# Side-chain changes in a minibinder against a DUF721 domain

The target was a DUF721 domain-containing protein from Pseudomonadota, of which the sequence used may represent a single domain. Its site spanned several strands, a short helix and the adjoining loops.

Target sequence: MAGGRSLVRLDPVHRGERIEVWQARAYSVPVDPLLPLERMTEPYTAVATITIDAGTAYVQGMHGEMSRAIMRSFRARLRAIGVSRIRWQRQRARGVKQVEQEA

Starting binder, 90 residues: SVEDKSEKELIKEIQQFAKEMRQLIKALANGKISEKTVKKFIKKKTKTFKKTYGIDDLKKSDAGKSLQKLFDREVKTLIIIVTLIVKSKN

A model of the two together, with the target as the first chain:
Amino acid sequence: MAGGRSLVRLDPVHRGERIEVWQARAYSVPVDPLLPLERMTEPYTAVATITIDAGTAYVQGMHGEMSRAIMRSFRARLRAIGVSRIRWQRQRARGVKQVEQEA
Amino acid sequence: SVEDKSEKELIKEIQQFAKEMRQLIKALANGKISEKTVKKFIKKKTKTFKKTYGIDDLKKSDAGKSLQKLFDREVKTLIIIVTLIVKSKN
Repeated sequence: MAGGRSLVRLDPVHRGERIEVWQARAYSVPVDPLLPLERMTEPYTAVATITIDAGTAYVQGMHGEMSRAIMRSFRARLRAIGVSRIRWQRQRARGVKQVEQEA
Repeated sequence: SVEDKSEKELIKEIQQFAKEMRQLIKALANGKISEKTVKKFIKKKTKTFKKTYGIDDLKKSDAGKSLQKLFDREVKTLIIIVTLIVKSKN
């Protein structure tokens, strides 16, 4: 199957022995997640840098805006590569708080 | 302002730029170049790209502002990736 279009694509950056670095890109319309990145003509509206360690994705930086639909797509794409948990940081009055949820 | 065809071509150039910078990051990950060298090269290539495509001159239209944001996000994410790879080696 060529795979359905998706609001989020995942691109591997670095695959270490234990820790992997990936990027997630989110779009305002569904895109082909398998198209080489340099062939994309649709601009992404958000990008996240994540590390994956033992089935947990840690969101290390995020730029742009996320929607509920984008978050659902993000979780689905992460599940497809074997991620079961997502951790990220949320800005609070007293500093950064770690937030964790199932993928 | 940027024409629709010209916008699509610039988006592709930005993605190609990001791909090339990630190849430098691969060299960093493999120990072939230092963190300082990679950051210097990304900075230099970013300046060259901005000059070649007039990135700083795009901001007067909604389309131009969106393309500036796209490029800025790519550059910011490259710096995060470099930091993470260096951290993962420690």

The binder's first helix lay along target Leu37 to Pro43 and reached Val13 and His14, while its third helix met target Tyr44, His63 and the strands. Each step altered the template, meaning the best design so far, and was compared with it. All structures and binding outcomes described here were computed, and none was measured.

## 1. Gln16 to Ser and Arg22 to Val

Changing Gln16 to Ser and Arg22 to Val probably left the binder holding the target less tightly. In the first helix, Ser16 only grazed target Glu38, against which glutamine had rested. Val22 kept arginine's contact with target Val13 and removed a positive charge near target Arg25. Neither change could be blamed individually, and both were discarded.

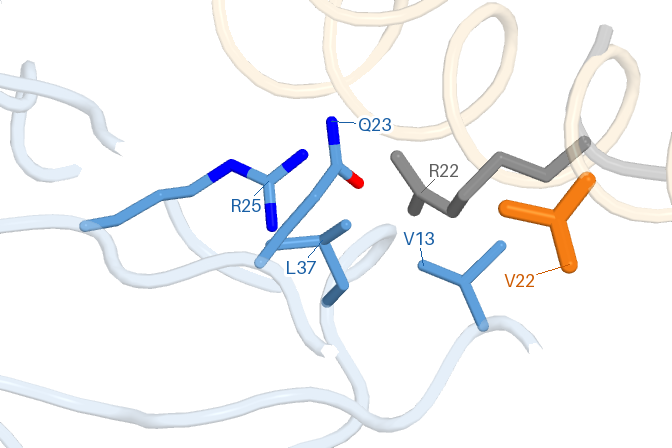
Arg22 to Val near target Val13 and Arg25, with the old side chain gray, the new one orange and target residues blue. Throughout, dashed lines are the polar contacts of just the one model drawn; a bond that most other predictions lack is treated as absent in the text.

## 2. Arg73 to Ala and Leu84 to Met

With Arg73 changed to Ala and Leu84 to Met, predicted affinity fell steeply. In the third helix, Arg73 had lain against target Tyr44 and His63 and hydrogen-bonded to the Thr45 backbone, while Leu84 had touched target Thr51 and Gln60. The variant could not be placed reliably on the target, and the pair was dropped.

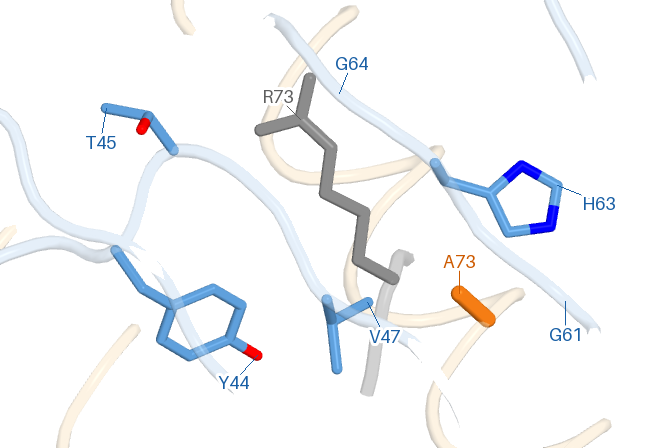
Arg73 to Ala beside target Tyr44, Thr45 and His63.

## 3. Arg73 to Gln

Arg73 to Gln was evaluated alone, and the computed verdict was strongly unfavorable. Again no dependable pose emerged. Glutamine can donate hydrogen bonds but, like alanine, is shorter and uncharged, suggesting that arginine's reach or charge mattered around target Tyr44 and Thr45. Arg73 stayed.

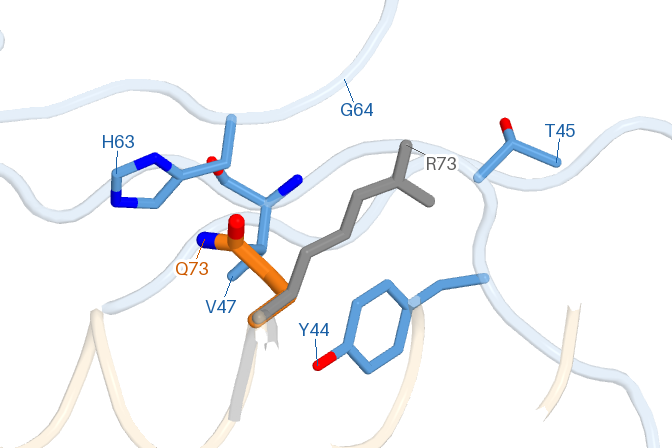
Arg73 to Gln, overlaid on the earlier pose, with target Tyr44, Thr45 and His63.

## 4. Lys8 to Thr

The Lys8 to Thr variant was predicted to bind far more weakly than the template. Both residues touched target Thr41 from the start of the first helix, although binder Arg73 lost contact with target His63. These small differences did not explain so large a decline. Lys8 was retained.

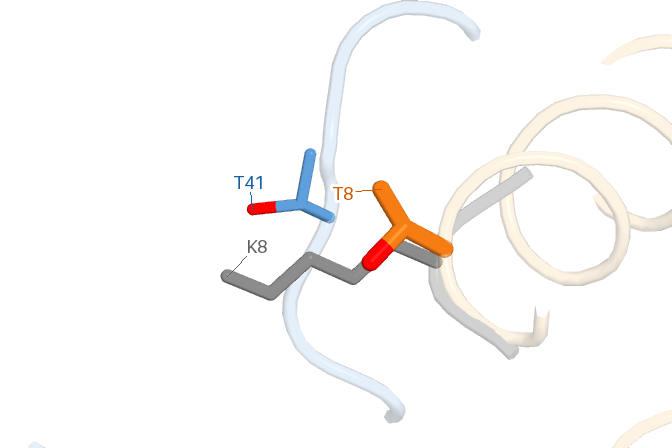
Lys8 to Thr next to target Thr41.

## 5. Arg22 to Asp

Between Arg22 to Asp and the template, predicted binding heavily favored the template. Aspartate might have been expected to complement target Arg25, yet the model found no convincing arrangement. Losing the long side chain that rested on target Val13 may have outweighed any gain, and the change was rejected.

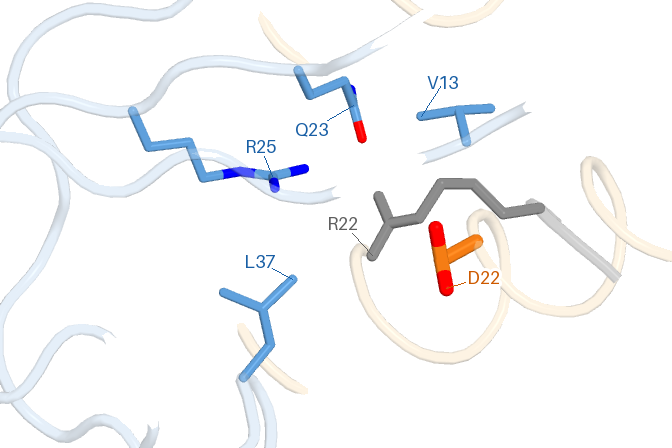
Arg22 to Asp near target Val13 and Arg25.

## 6. Lys76 to Thr

Lys76 to Thr probably left the binder far less tightly bound. Lysine had leaned on target His63 from the third helix, whereas the variant's placement was uncertain. Threonine is short and less suited to helices, and either property could have contributed. Lys76 remained.

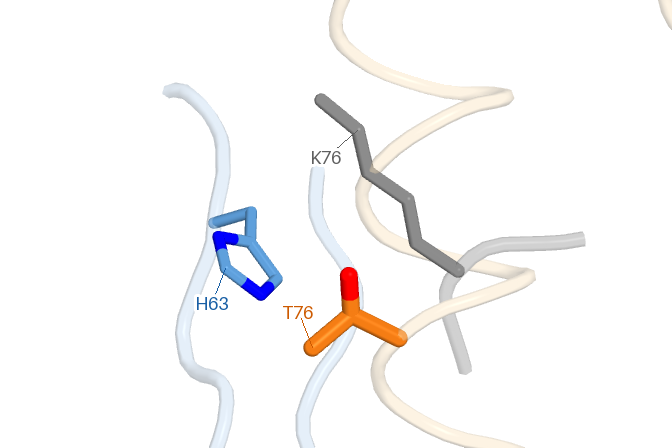
Lys76 to Thr beside target His63.

## 7. Arg22 to Pro and Ile85 to Leu

When Arg22 became Pro and Ile85 became Leu, modelled affinity dropped sharply. The original residues had touched target Val13 and His14, respectively, and the variant yielded no trustworthy complex. Proline may have distorted the first helix, but its effect was not isolated. Neither change was kept.

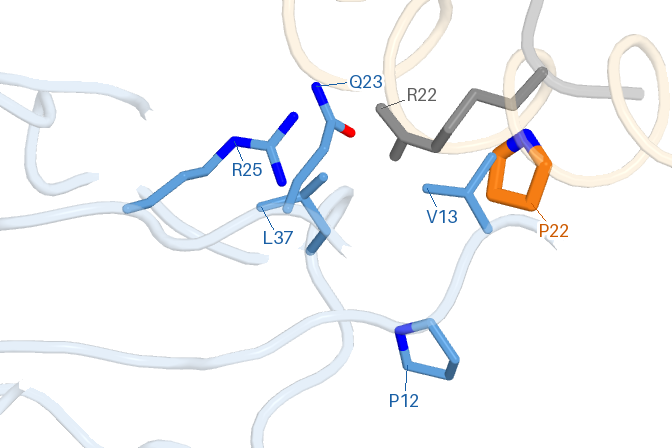
Arg22 to Pro, overlaid on the earlier pose, with target Pro12, Val13 and Arg25.

## 8. Ala29 to His

For Ala29 to His, the binding prediction was strongly unfavorable. Alanine, late in the first helix, had sat against target His14, and the variant lacked a reliable pose. An imidazole ring was plausibly too bulky for so close an approach, and the template kept alanine.

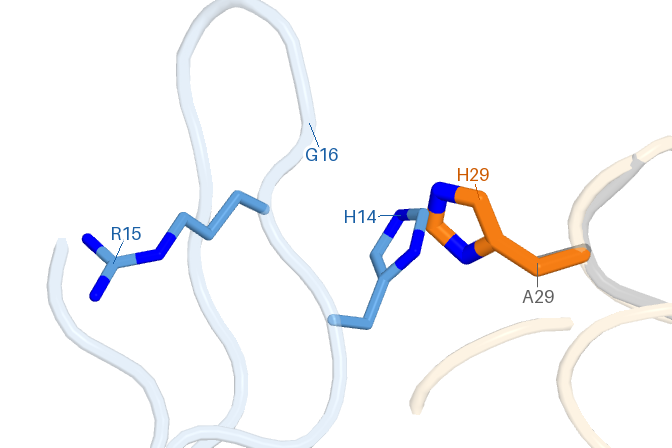
Ala29 to His, overlaid on the earlier pose, with target His14, Arg15 and Gly16.

## 9. Gln15 to Asn

The Gln15 to Asn variant was predicted to bind more strongly than the template. Glutamine had rested against target Leu37 and Glu38. Asparagine still touched Leu37 and hydrogen-bonded to the backbone of both Leu37 and Met40, suggesting that the shorter side chain positioned its amide better. Further along the first helix, binder Arg22 gained a hydrogen bond to the backbone of target Pro12. This variant became the template.

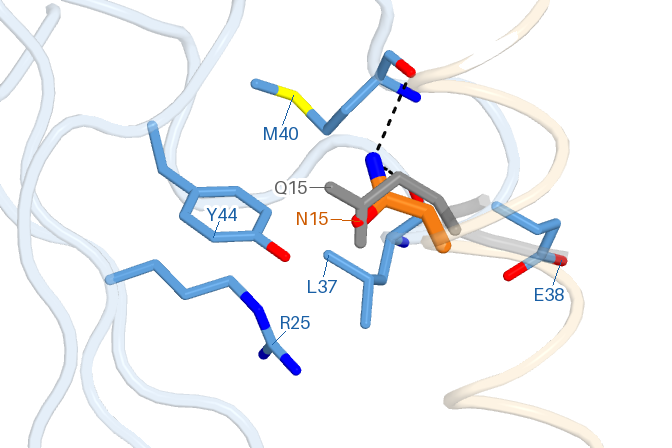
Gln15 to Asn among target Leu37, Glu38 and Met40.

## 10. Lys26 to Asp

Lys26 to Asp and the template were roughly tied in predicted binding. Neither side chain at this first-helix position made a persistent contact with the target, which may explain why reversing the charge mattered little. The template was unchanged.

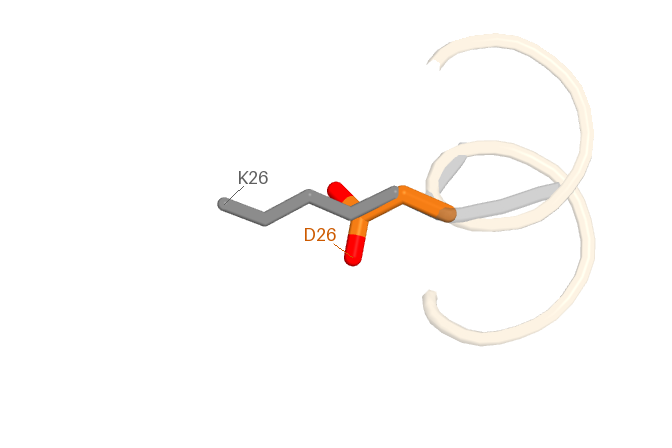
Lys26 to Asp, with no target residue near enough to be drawn.

## 11. Lys19 to Val and Lys26 to Asp

Together, Lys19 to Val and Lys26 to Asp probably tightened binding. Position 19 exchanged a salt bridge with target Glu38 for nonpolar contact with target Leu37, and Asp26 now hydrogen-bonded to target His14. Since Asp26 alone had made little difference, valine appeared to be the deciding addition, perhaps because covering leucine was worth more than the ion pair. The two may nevertheless have cooperated, and both entered the template.

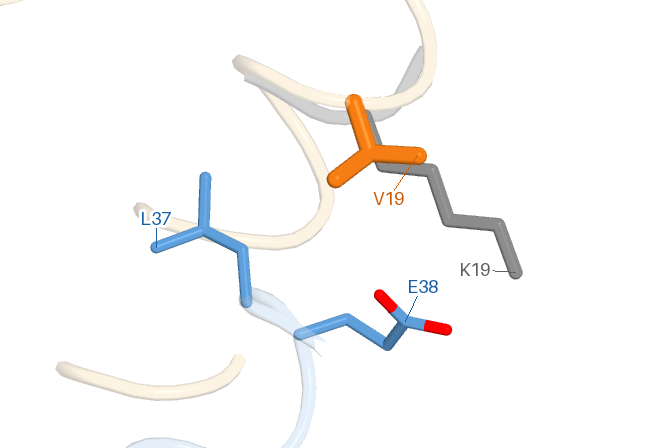
Lys19 to Val beside target Leu37 and Glu38.

## 12. Leu70 to Asn and Leu84 to Ile

With Leu70 changed to Asn and Leu84 to Ile, predicted affinity was essentially preserved. In the third helix, Asn70 maintained leucine's contacts with target Pro43 and Tyr44 and added a hydrogen bond to the Tyr44 backbone. Ile84 touched target Thr51 as well as Gln60. These additions brought no evident benefit and were not adopted.

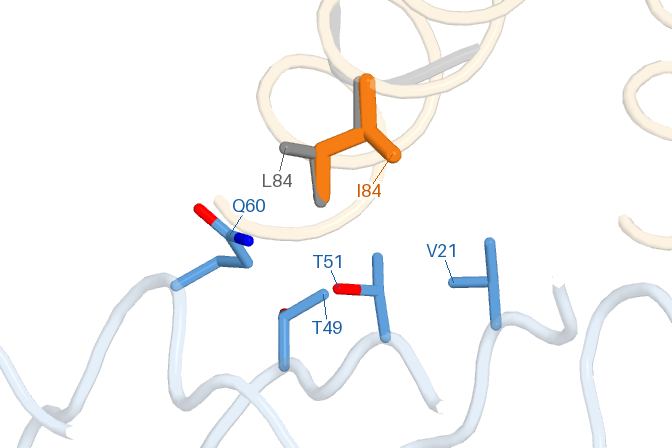
Leu84 to Ile near target Thr51 and Gln60.

## 13. Leu70 to Asn

Leu70 to Asn was evaluated separately, and the computed effect was about neutral. Asparagine again bonded to the backbone of target Tyr44 but lost contact with Pro43, so polar gains may have offset nonpolar losses. By comparison, Ile84 had apparently contributed little to the preceding step. Leu70 stayed.

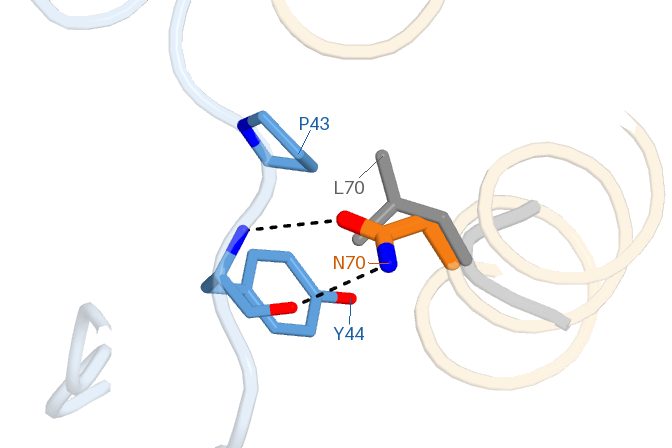
Leu70 to Asn against target Pro43 and Tyr44.

## 14. Ile81 to Phe

The Ile81 to Phe variant was predicted to be a weaker binder than the template. From the third helix, isoleucine had contacted target Val13, Val21 and Gln23, whereas phenylalanine touched Val21 and Thr49. Binder Asp26 and Ala29 also lost their contacts with target His14, suggesting that the ring disturbed the neighboring helix's fit. The change was discarded.

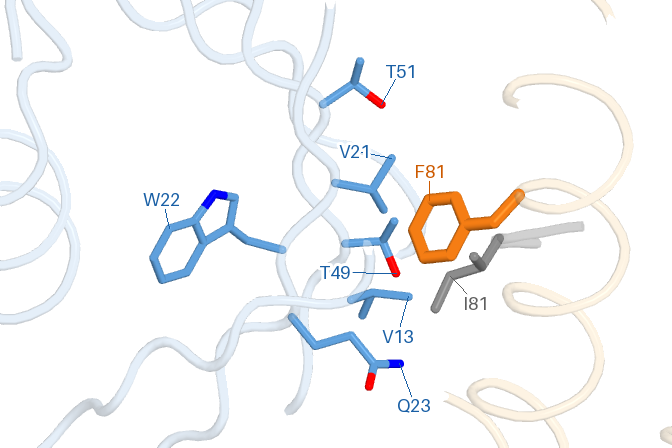
Ile81 to Phe among target Val13, Val21, Gln23 and Thr49.

## 15. Arg22 to Ser

Against Arg22 to Ser, the template held a large advantage in predicted binding. Arginine had bonded to the backbone of target Pro12 and covered Val13, and the variant could not be positioned with confidence. Every replacement tried here was shorter and lacked the guanidinium group, so these features seemed to outweigh any repulsion from target Arg25. Arg22 was kept.

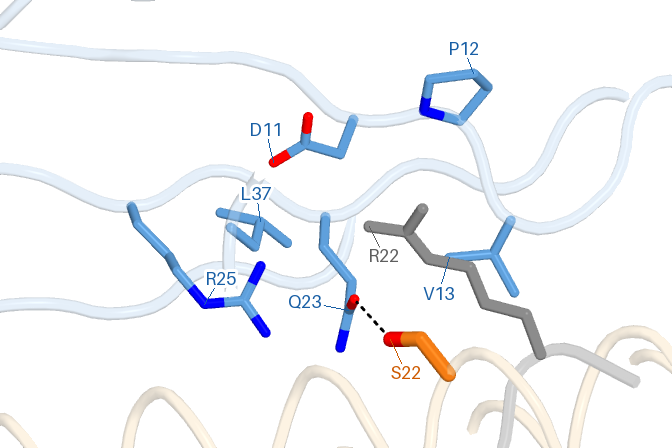
Arg22 to Ser near target Pro12, Val13 and Arg25.

## 16. Leu84 to Phe

Leu84 to Phe probably loosened binding. The ring reached target Ile19, Val21 and Thr51 in place of leucine's contact with Gln60, but binder Asp26 lost its hydrogen bond to target His14. The extra bulk may have shifted the binder, and leucine was retained.

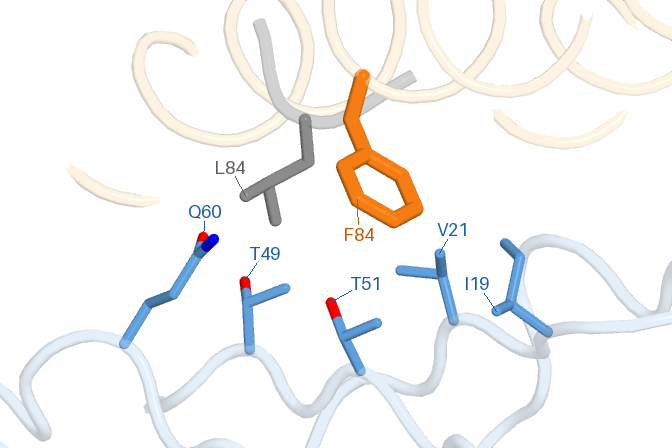
Leu84 to Phe among target Ile19, Val21, Thr51 and Gln60.

## 17. Ile11 to Val and Ser88 to Pro

Where Ile11 became Val and Ser88 became Pro, predicted affinity slipped. In the first helix, the smaller Val11 still touched target Thr41 and Pro43 but no longer Glu42. Pro88, at the third helix's end, lost serine's contact with target Ile19. Responsibility could not be divided, and both changes were dropped.

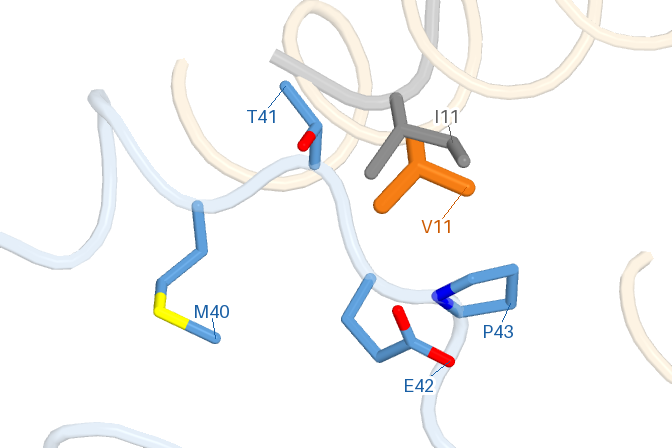
Ile11 to Val beside target Thr41, Glu42 and Pro43.

## The resulting design and the target's preferences

The best design came from step 11 and carried Gln15 to Asn, Lys19 to Val and Lys26 to Asp. It had a confidently modelled interface and was predicted to bind far better than the starting binder.

Final sequence: SVEDKSEKELIKEINQFAVEMRQLIDALANGKISEKTVKKFIKKKTKTFKKTYGIDDLKKSDAGKSLQKLFDREVKTLIIIVTLIVKSKN

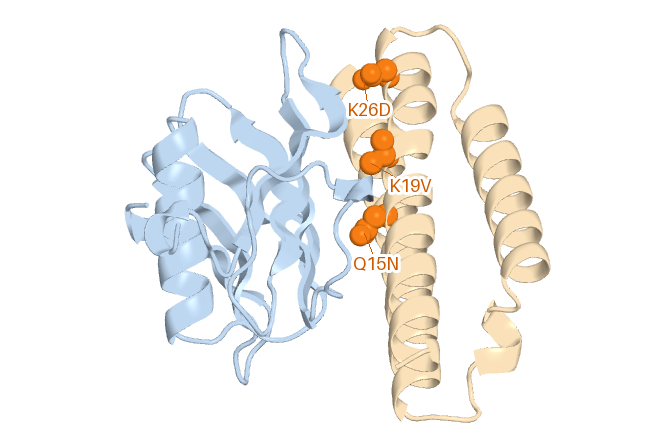
The final complex, with the target pale blue, the binder pale orange and the changed side chains as orange spheres.

Along the binder's first helix, the predictions favored a short amide at position 15 for the backbone of target Leu37 and Met40, and valine at 19 against Leu37, in company with Asp26 near target His14. They also favored Lys8 beside target Thr41, a long arginine at 22 reaching target Pro12 and Val13, and a small residue at 29.

On the third helix, they favored Arg73 and Lys76 toward the target's Tyr44 and His63 region, with aliphatic side chains at 81 and 84 over the strands. Position 70 accepted leucine or asparagine. Binder Glu74 paired with target Arg25 and Thr77 bonded to target Gln23, although neither was varied. The predictions argued against shortening the basic residues at 8, 22, 73 and 76, and against aromatic rings at 29, 81 and 84.